Side-chain changes in a nanobody designed against acylphosphatase

The target was a bacterial acylphosphatase: MQVRAQIHGRVQGVFFRAWTQETAQRLGLKGWVRNCQDGSVELLAQGSKEVLEEFLQHCRQGPPAAQVSGVETEWVETGVDYVNFSVRY

The starting binder was this nanobody, numbered sequentially rather than by an antibody scheme: EVQLVESGGGLVQPGGSLRLSCAASGFTDGISPMAWYRQAPGKGRELVAGISRSGDTEYADSVKGRFTISRDNAKNTLYLQMNSLRPEDTAVYYCAAIIFPYSGKLRIYYYWGQGTLVTVSS

In silico complex, binder last:
Amino acid sequence: MQVRAQIHGRVQGVFFRAWTQETAQRLGLKGWVRNCQDGSVELLAQGSKEVLEEFLQHCRQGPPAAQVSGVETEWVETGVDYVNFSVRY
Amino acid sequence: EVQLVESGGGLVQPGGSLRLSCAASGFTDGISPMAWYRQAPGKGRELVAGISRSGDTEYADSVKGRFTISRDNAKNTLYLQMNSLRPEDTAVYYCAAIIFPYSGKLRIYYYWGQGTLVTVSS
């Protein structure tokens, strides 16, 4: 399973990407996270649906000083297989 | 138990420099993401600088080019070099760590030091 998420709010400049990478790696998820020009954070994560749902629940909280106002998700089946979870610039 | 102890705060004139240290102990899963946050009177706590497990750094826009975060992994010590200090940098500075214990289910713990006061005033 694979999910794409767009995370809105005060989410850039708050250590969100490093936090996301660490959380995803601890959960054994693959994919990436990046800052978007509109101020949001976008991620793509691959794993079991159960683990992805747990991951997204954590993303609704985010790290300290983040203020997440919304999380938009798009569930997709198979795509390019990632071997790690990286921060994209 | 995880403990974070900040030091290096004080009174400094505008344009001056300070170096903050954060001694960390009690980590069970090796190197963790760490960061400096600050809180000025009447304001919320904000990120100043962070360093990931892999060593990638992030800075608040207000401190880019003036502050440098670094970490000595052998000593479990986080540093913040603060140059070209301004009155608006006046705040209590907190060291933070994100800890993921190896046991069982995913748990995310945020540990904070007691804070060290930085006052920038003429």

All structures and binding effects described here were computed, not measured.

In silico, changing the binder's tyrosine 102 to leucine, in CDR3, left affinity essentially unaltered. Tyrosine had only grazed the target's Arg26, and leucine rested against it to no evident advantage. The starting design remained the running best.

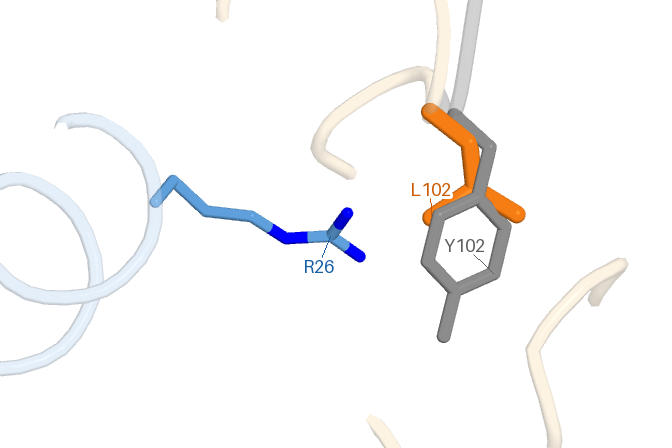
Tyrosine 102 to leucine, with the old side chain in gray, the new one in orange and the target's Arg26 in blue. The close-ups each come from a single predicted structure, whose polar contacts are dashed; only those that persist from model to model count as bonds in the text.

With a change of serine 52 to lysine, in CDR2, affinity was predicted to fall sharply. Serine had lightly touched the target's Phe15 and Ala18, whereas lysine pressed on Ala18 and hydrogen-bonded to Gln21. The binder's Tyr110 gained a bond to the target's Gly62 backbone, but its Pro33 and Glu58 lost interactions with target Phe15, and its Tyr37 lost packing with target Pro64. The long side chain apparently unsettled its neighbours.

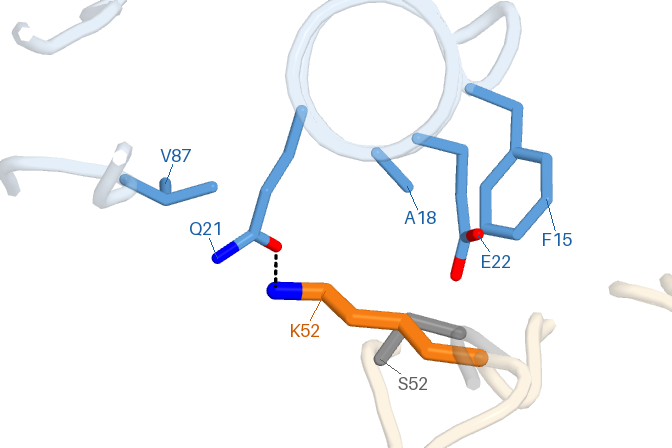
Serine 52 to lysine, with the target's Phe15, Ala18 and Gln21.

There was reason to expect much weaker binding from changing glutamate 58 to tyrosine, in CDR2. The carboxylate had accepted hydrogen bonds from the target's backbone at Gly13, Val14 and Phe15, an arrangement a bulky phenol could hardly reproduce. The variant yielded no reliable bound structure, so this explanation remained an inference.

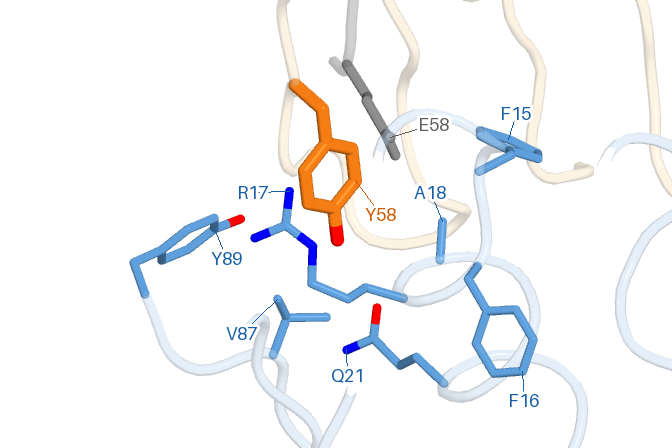
Glutamate 58 to tyrosine, with the target's Phe15, Phe16, Arg17 and Ala18.

The serine 52 to arginine variant frankly looked like a long step backward in the predictions. Arginine reached the target's Ala18 and Val87 and hydrogen-bonded to its Tyr89, but the binder's Glu58 again lost its bond to the target's Phe15 backbone. Both long, positive replacements had added contacts while disturbing this one, suggesting that the position suited a small residue.

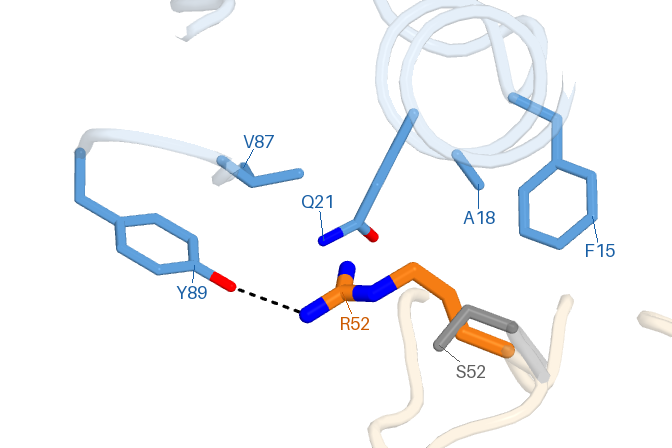
Serine 52 to arginine, with the target's Phe15, Ala18, Val87 and Tyr89.

The computed verdict on isoleucine 98 to arginine, in CDR3, was reduced affinity. Isoleucine had lain against the target's Phe15 and Trp19. Arginine left Phe15 and hydrogen-bonded to Thr23 and the Trp19 backbone, while the binder's Phe100 and Tyr110 both lost contacts. The polar bonds probably could not repay the cost of placing a charge against an aromatic surface.

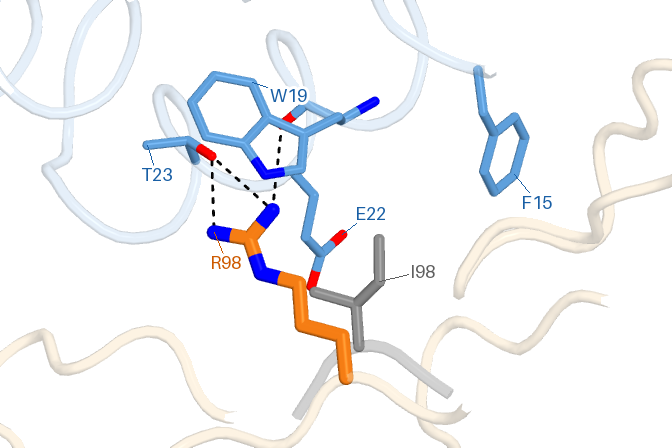
Isoleucine 98 to arginine, with the target's Phe15, Trp19 and Thr23.

After the change of tyrosine 110 to glutamate, in CDR3, predicted affinity was lower. Tyrosine had hydrogen-bonded to the target's Trp19 and covered Trp19, Pro63 and Pro64. Glutamate kept only the Pro64 contact, presumably because it lacked a broad ring to span the target's helix and loop.

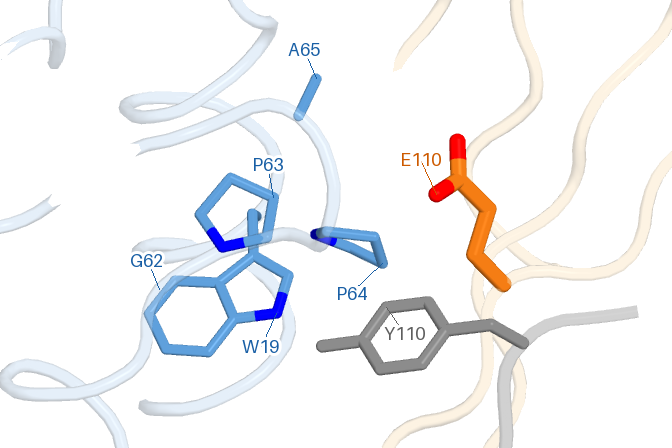
Tyrosine 110 to glutamate, with the target's Trp19, Pro63 and Pro64.

In silico, changing isoleucine 108 to phenylalanine, in CDR3, lowered affinity. Both side chains met the target's Trp19 and His58, so the ring found no new partner, and the binder's Phe100 lost its contact with target Thr23. The added bulk may have crowded the loop.

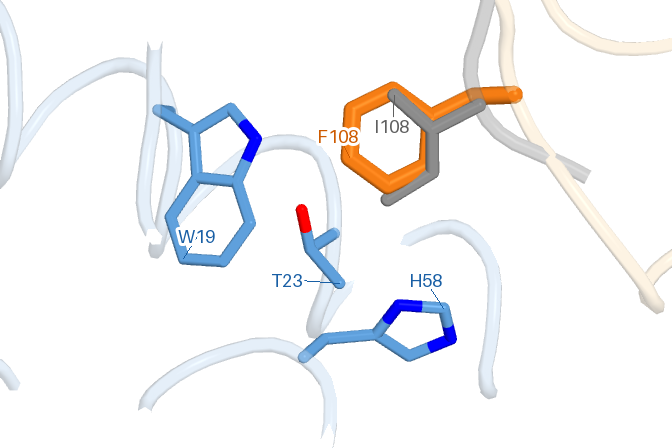
Isoleucine 108 to phenylalanine, with the target's Trp19, Thr23 and His58.

With a change of proline 33 to arginine, in CDR1, affinity was expected to drop steeply. Proline had sat against the target's Phe15 and Glu22, and the variant could not be placed on the target with confidence. Despite the opposite charge on Glu22, arginine was probably too long and polar for this site.

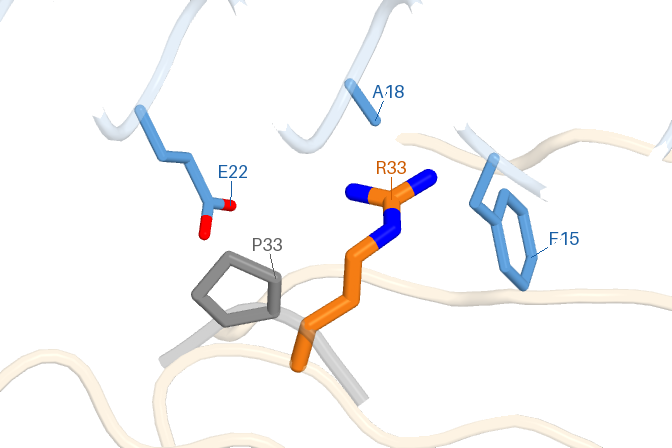
Proline 33 to arginine, with the target's Phe15, Ala18 and Glu22.

There was reason to expect that changing glycine 50 to alanine, in CDR2, would greatly weaken binding. Glycine had just brushed the target's Phe15, yet one added methyl group left no dependable model of the complex. Glycine's value likely lay in the room it left for that ring.

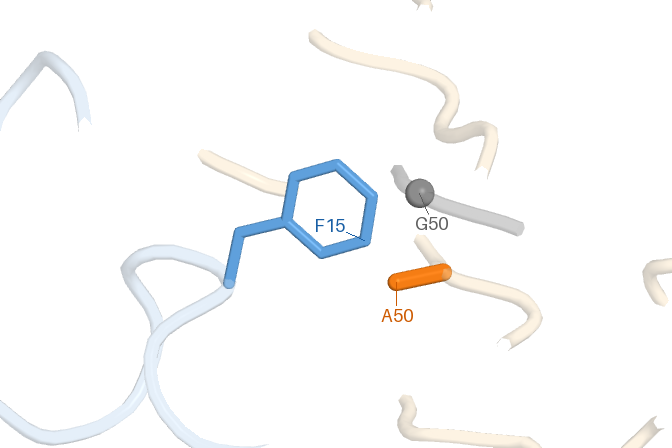
Glycine 50 to alanine, with the target's Phe15.

The aspartate 29 to valine variant, altered in CDR1, looked like a real improvement in the predictions. Aspartate had formed a salt bridge with the target's Arg26, whereas valine made no lasting contact. Meanwhile, the binder's Arg53 gained a hydrogen bond to target Gln25. Exposed salt bridges often contribute little because water competes for both charges, but the contacts only partly explained the gain. This variant became the running best.

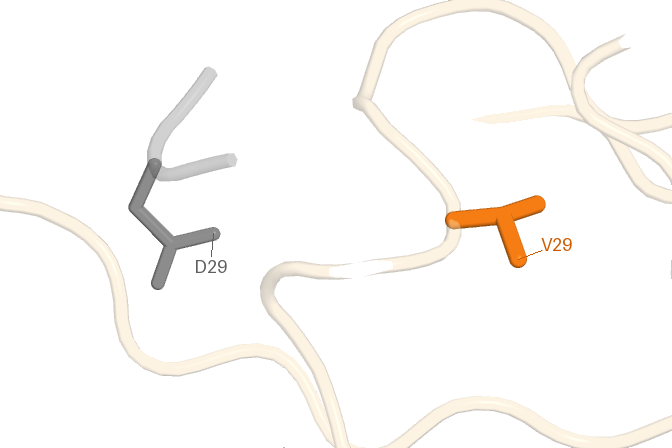
Aspartate 29 to valine, with the old binder laid onto the new pose and no target residue near enough to draw.

The computed verdict on isoleucine 108 to glutamate was a loss of affinity relative to the new running best. Glutamate exchanged packing against the target's Trp19 and His58 for a hydrogen bond to Trp19. Together with the phenylalanine result, this suggested a preference for a nonpolar side chain of moderate size.

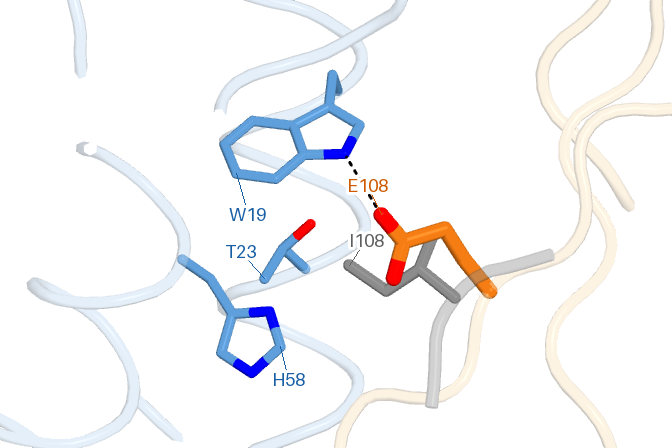
Isoleucine 108 to glutamate, with the target's Trp19, Thr23 and His58.

After the change of proline 33 to leucine, modelled affinity was higher. Where proline had met the target's Phe15 and Glu22, leucine reached Trp19. That contact seemed to outweigh the packing lost between binder Arg53 and target Glu22, and between binder Ile98 and target Phe15. Unlike arginine, leucine offered extra reach without a charge. It joined Val29 in the running best.

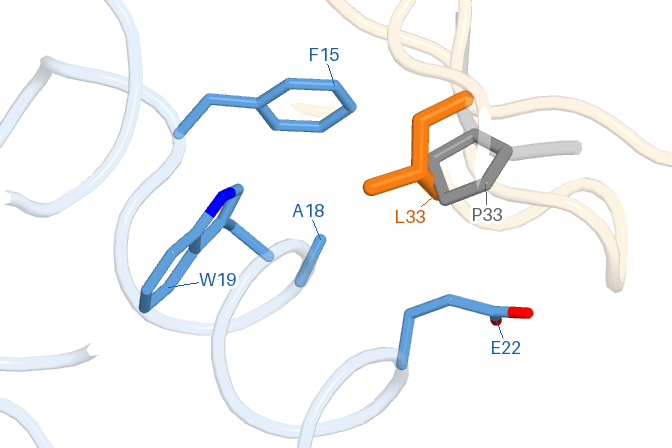
Proline 33 to leucine, with the target's Phe15, Trp19 and Glu22.

In silico, changing tyrosine 102 to leucine on this new background again made no appreciable difference to affinity. Tyrosine now leaned on the target's Arg26, and leucine did the same, so either seemed adequate. The running best kept tyrosine.

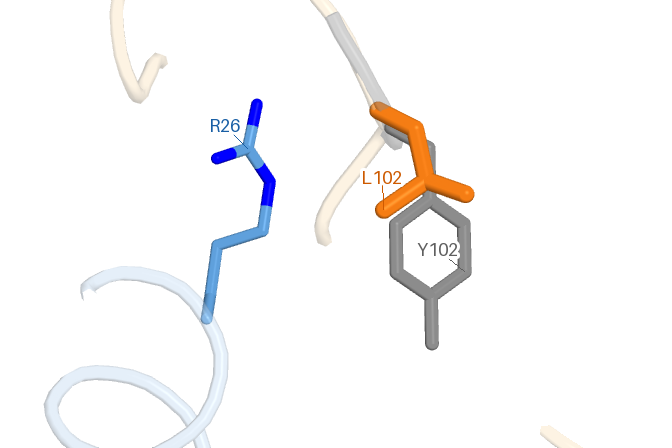
Tyrosine 102 to leucine, with the target's Arg26.

With a change of arginine 53 to isoleucine, in CDR2, affinity was predicted to decrease. Arginine had formed a salt bridge with the target's Glu22 and a hydrogen bond with Gln25, despite the like charge of Arg26 nearby. Isoleucine merely lay against Glu22. New polar contacts elsewhere, with the target's Gly13, Val14 and Arg17, apparently did not compensate.

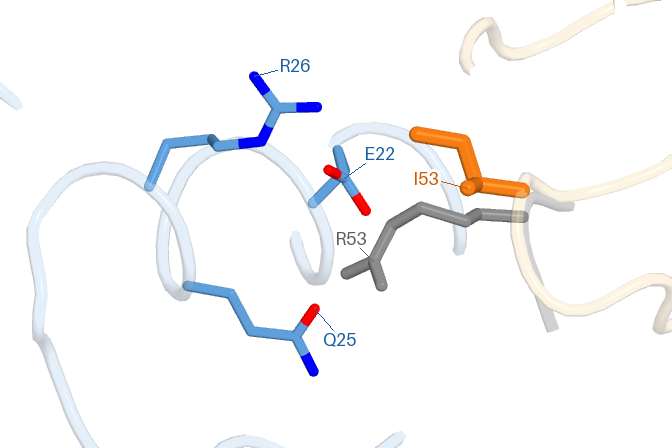
Arginine 53 to isoleucine, with the target's Glu22, Gln25 and Arg26.

There was reason to expect far weaker binding from changing glycine 50 to aspartate. As with alanine, no trustworthy bound arrangement emerged. The similar fate of a nonpolar and a charged replacement pointed to a lack of space beside the target's Phe15.

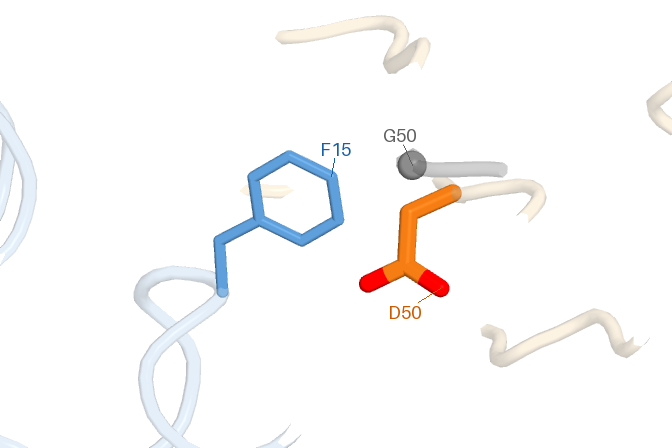
Glycine 50 to aspartate, with the target's Phe15.

The isoleucine 51 to phenylalanine variant, altered in CDR2, looked like a step backward in the modelling. Neither side chain did more than skim the target's Phe15, so the effect was probably indirect. The binder's Tyr37 shifted from target Pro64 to Val14, and its Leu33 lost contact with target Trp19. A new bond from the binder's Arg45 backbone to target Arg10 did not appear to offset these losses.

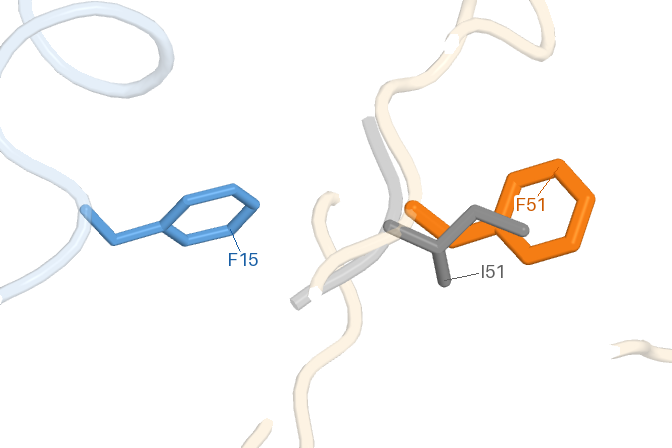
Isoleucine 51 to phenylalanine, with the target's Phe15.

The computed verdict on proline 101 to arginine, in CDR3, was enhanced affinity. Proline had scarcely met the target's Arg26, and arginine found no stable partner, so direct contact did not explain the result. Elsewhere, Arg26 hydrogen-bonded to the backbone of the binder's Ile31 instead of Phe100. The binder's Leu33 and Arg53 gained packing with target Phe15 and Glu22 respectively, while its Tyr102 and Leu106 lost some. Removing proline may have let the loops settle differently. The change was kept.

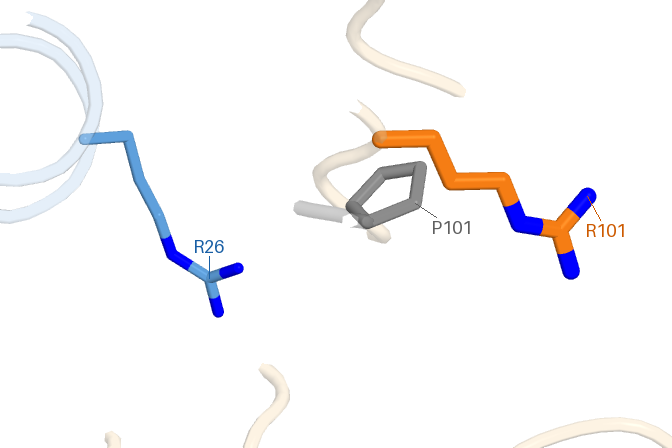
Proline 101 to arginine, with the target's Arg26.

The best design overall combined aspartate 29 to valine, proline 33 to leucine and proline 101 to arginine. It ranked far above the start in the predictions, and its interface was modelled with confidence.

Its sequence was: EVQLVESGGGLVQPGGSLRLSCAASGFTVGISLMAWYRQAPGKGRELVAGISRSGDTEYADSVKGRFTISRDNAKNTLYLQMNSLRPEDTAVYYCAAIIFRYSGKLRIYYYWGQGTLVTVSS

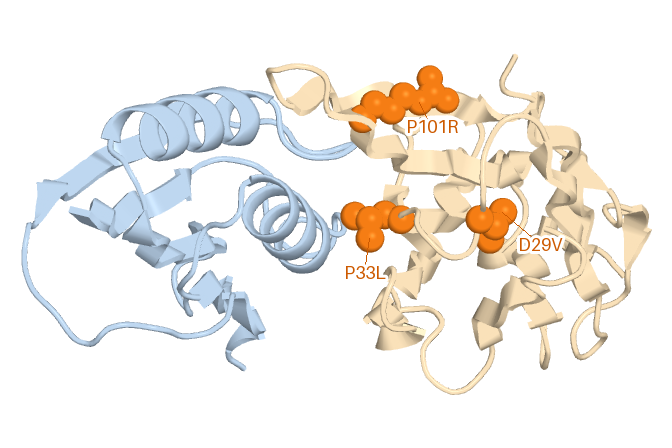
The whole final complex, with the target in pale blue, the binder in pale orange and the changed side chains as orange spheres.

The predictions favored a binder that covered the target's Phe15 and Trp19 with aliphatic side chains of moderate size: leucine at position 33 and isoleucine at 98 and 108, supported by Ala35 and Leu47. Against the target's loop around Pro64, they favored tyrosine at 110, accompanied by the framework aromatics Tyr37 and Trp112. The binder's Phe100 and Leu106 covered the target helix around Thr23 and Arg26, although they, like the supporting residues, were never varied.

Charge was favored where it had well-placed partners. The binder's Arg53 engaged target Glu22 and Gln25, and its Glu58 lay at the target's Gly13 to Phe15 loop, hydrogen-bonding there in the starting model and packing against Phe15 in the final one. At the margins of the binder's interface, valine was preferred to aspartate at 29 and arginine to proline at 101, while 102 accepted tyrosine or leucine. The predictions argued against adding a side chain at 50, long positive residues at 52, aromatic bulk at 51, 58 or 108, and charge at 33, 98 or 108, even when a replacement brought hydrogen bonds of its own.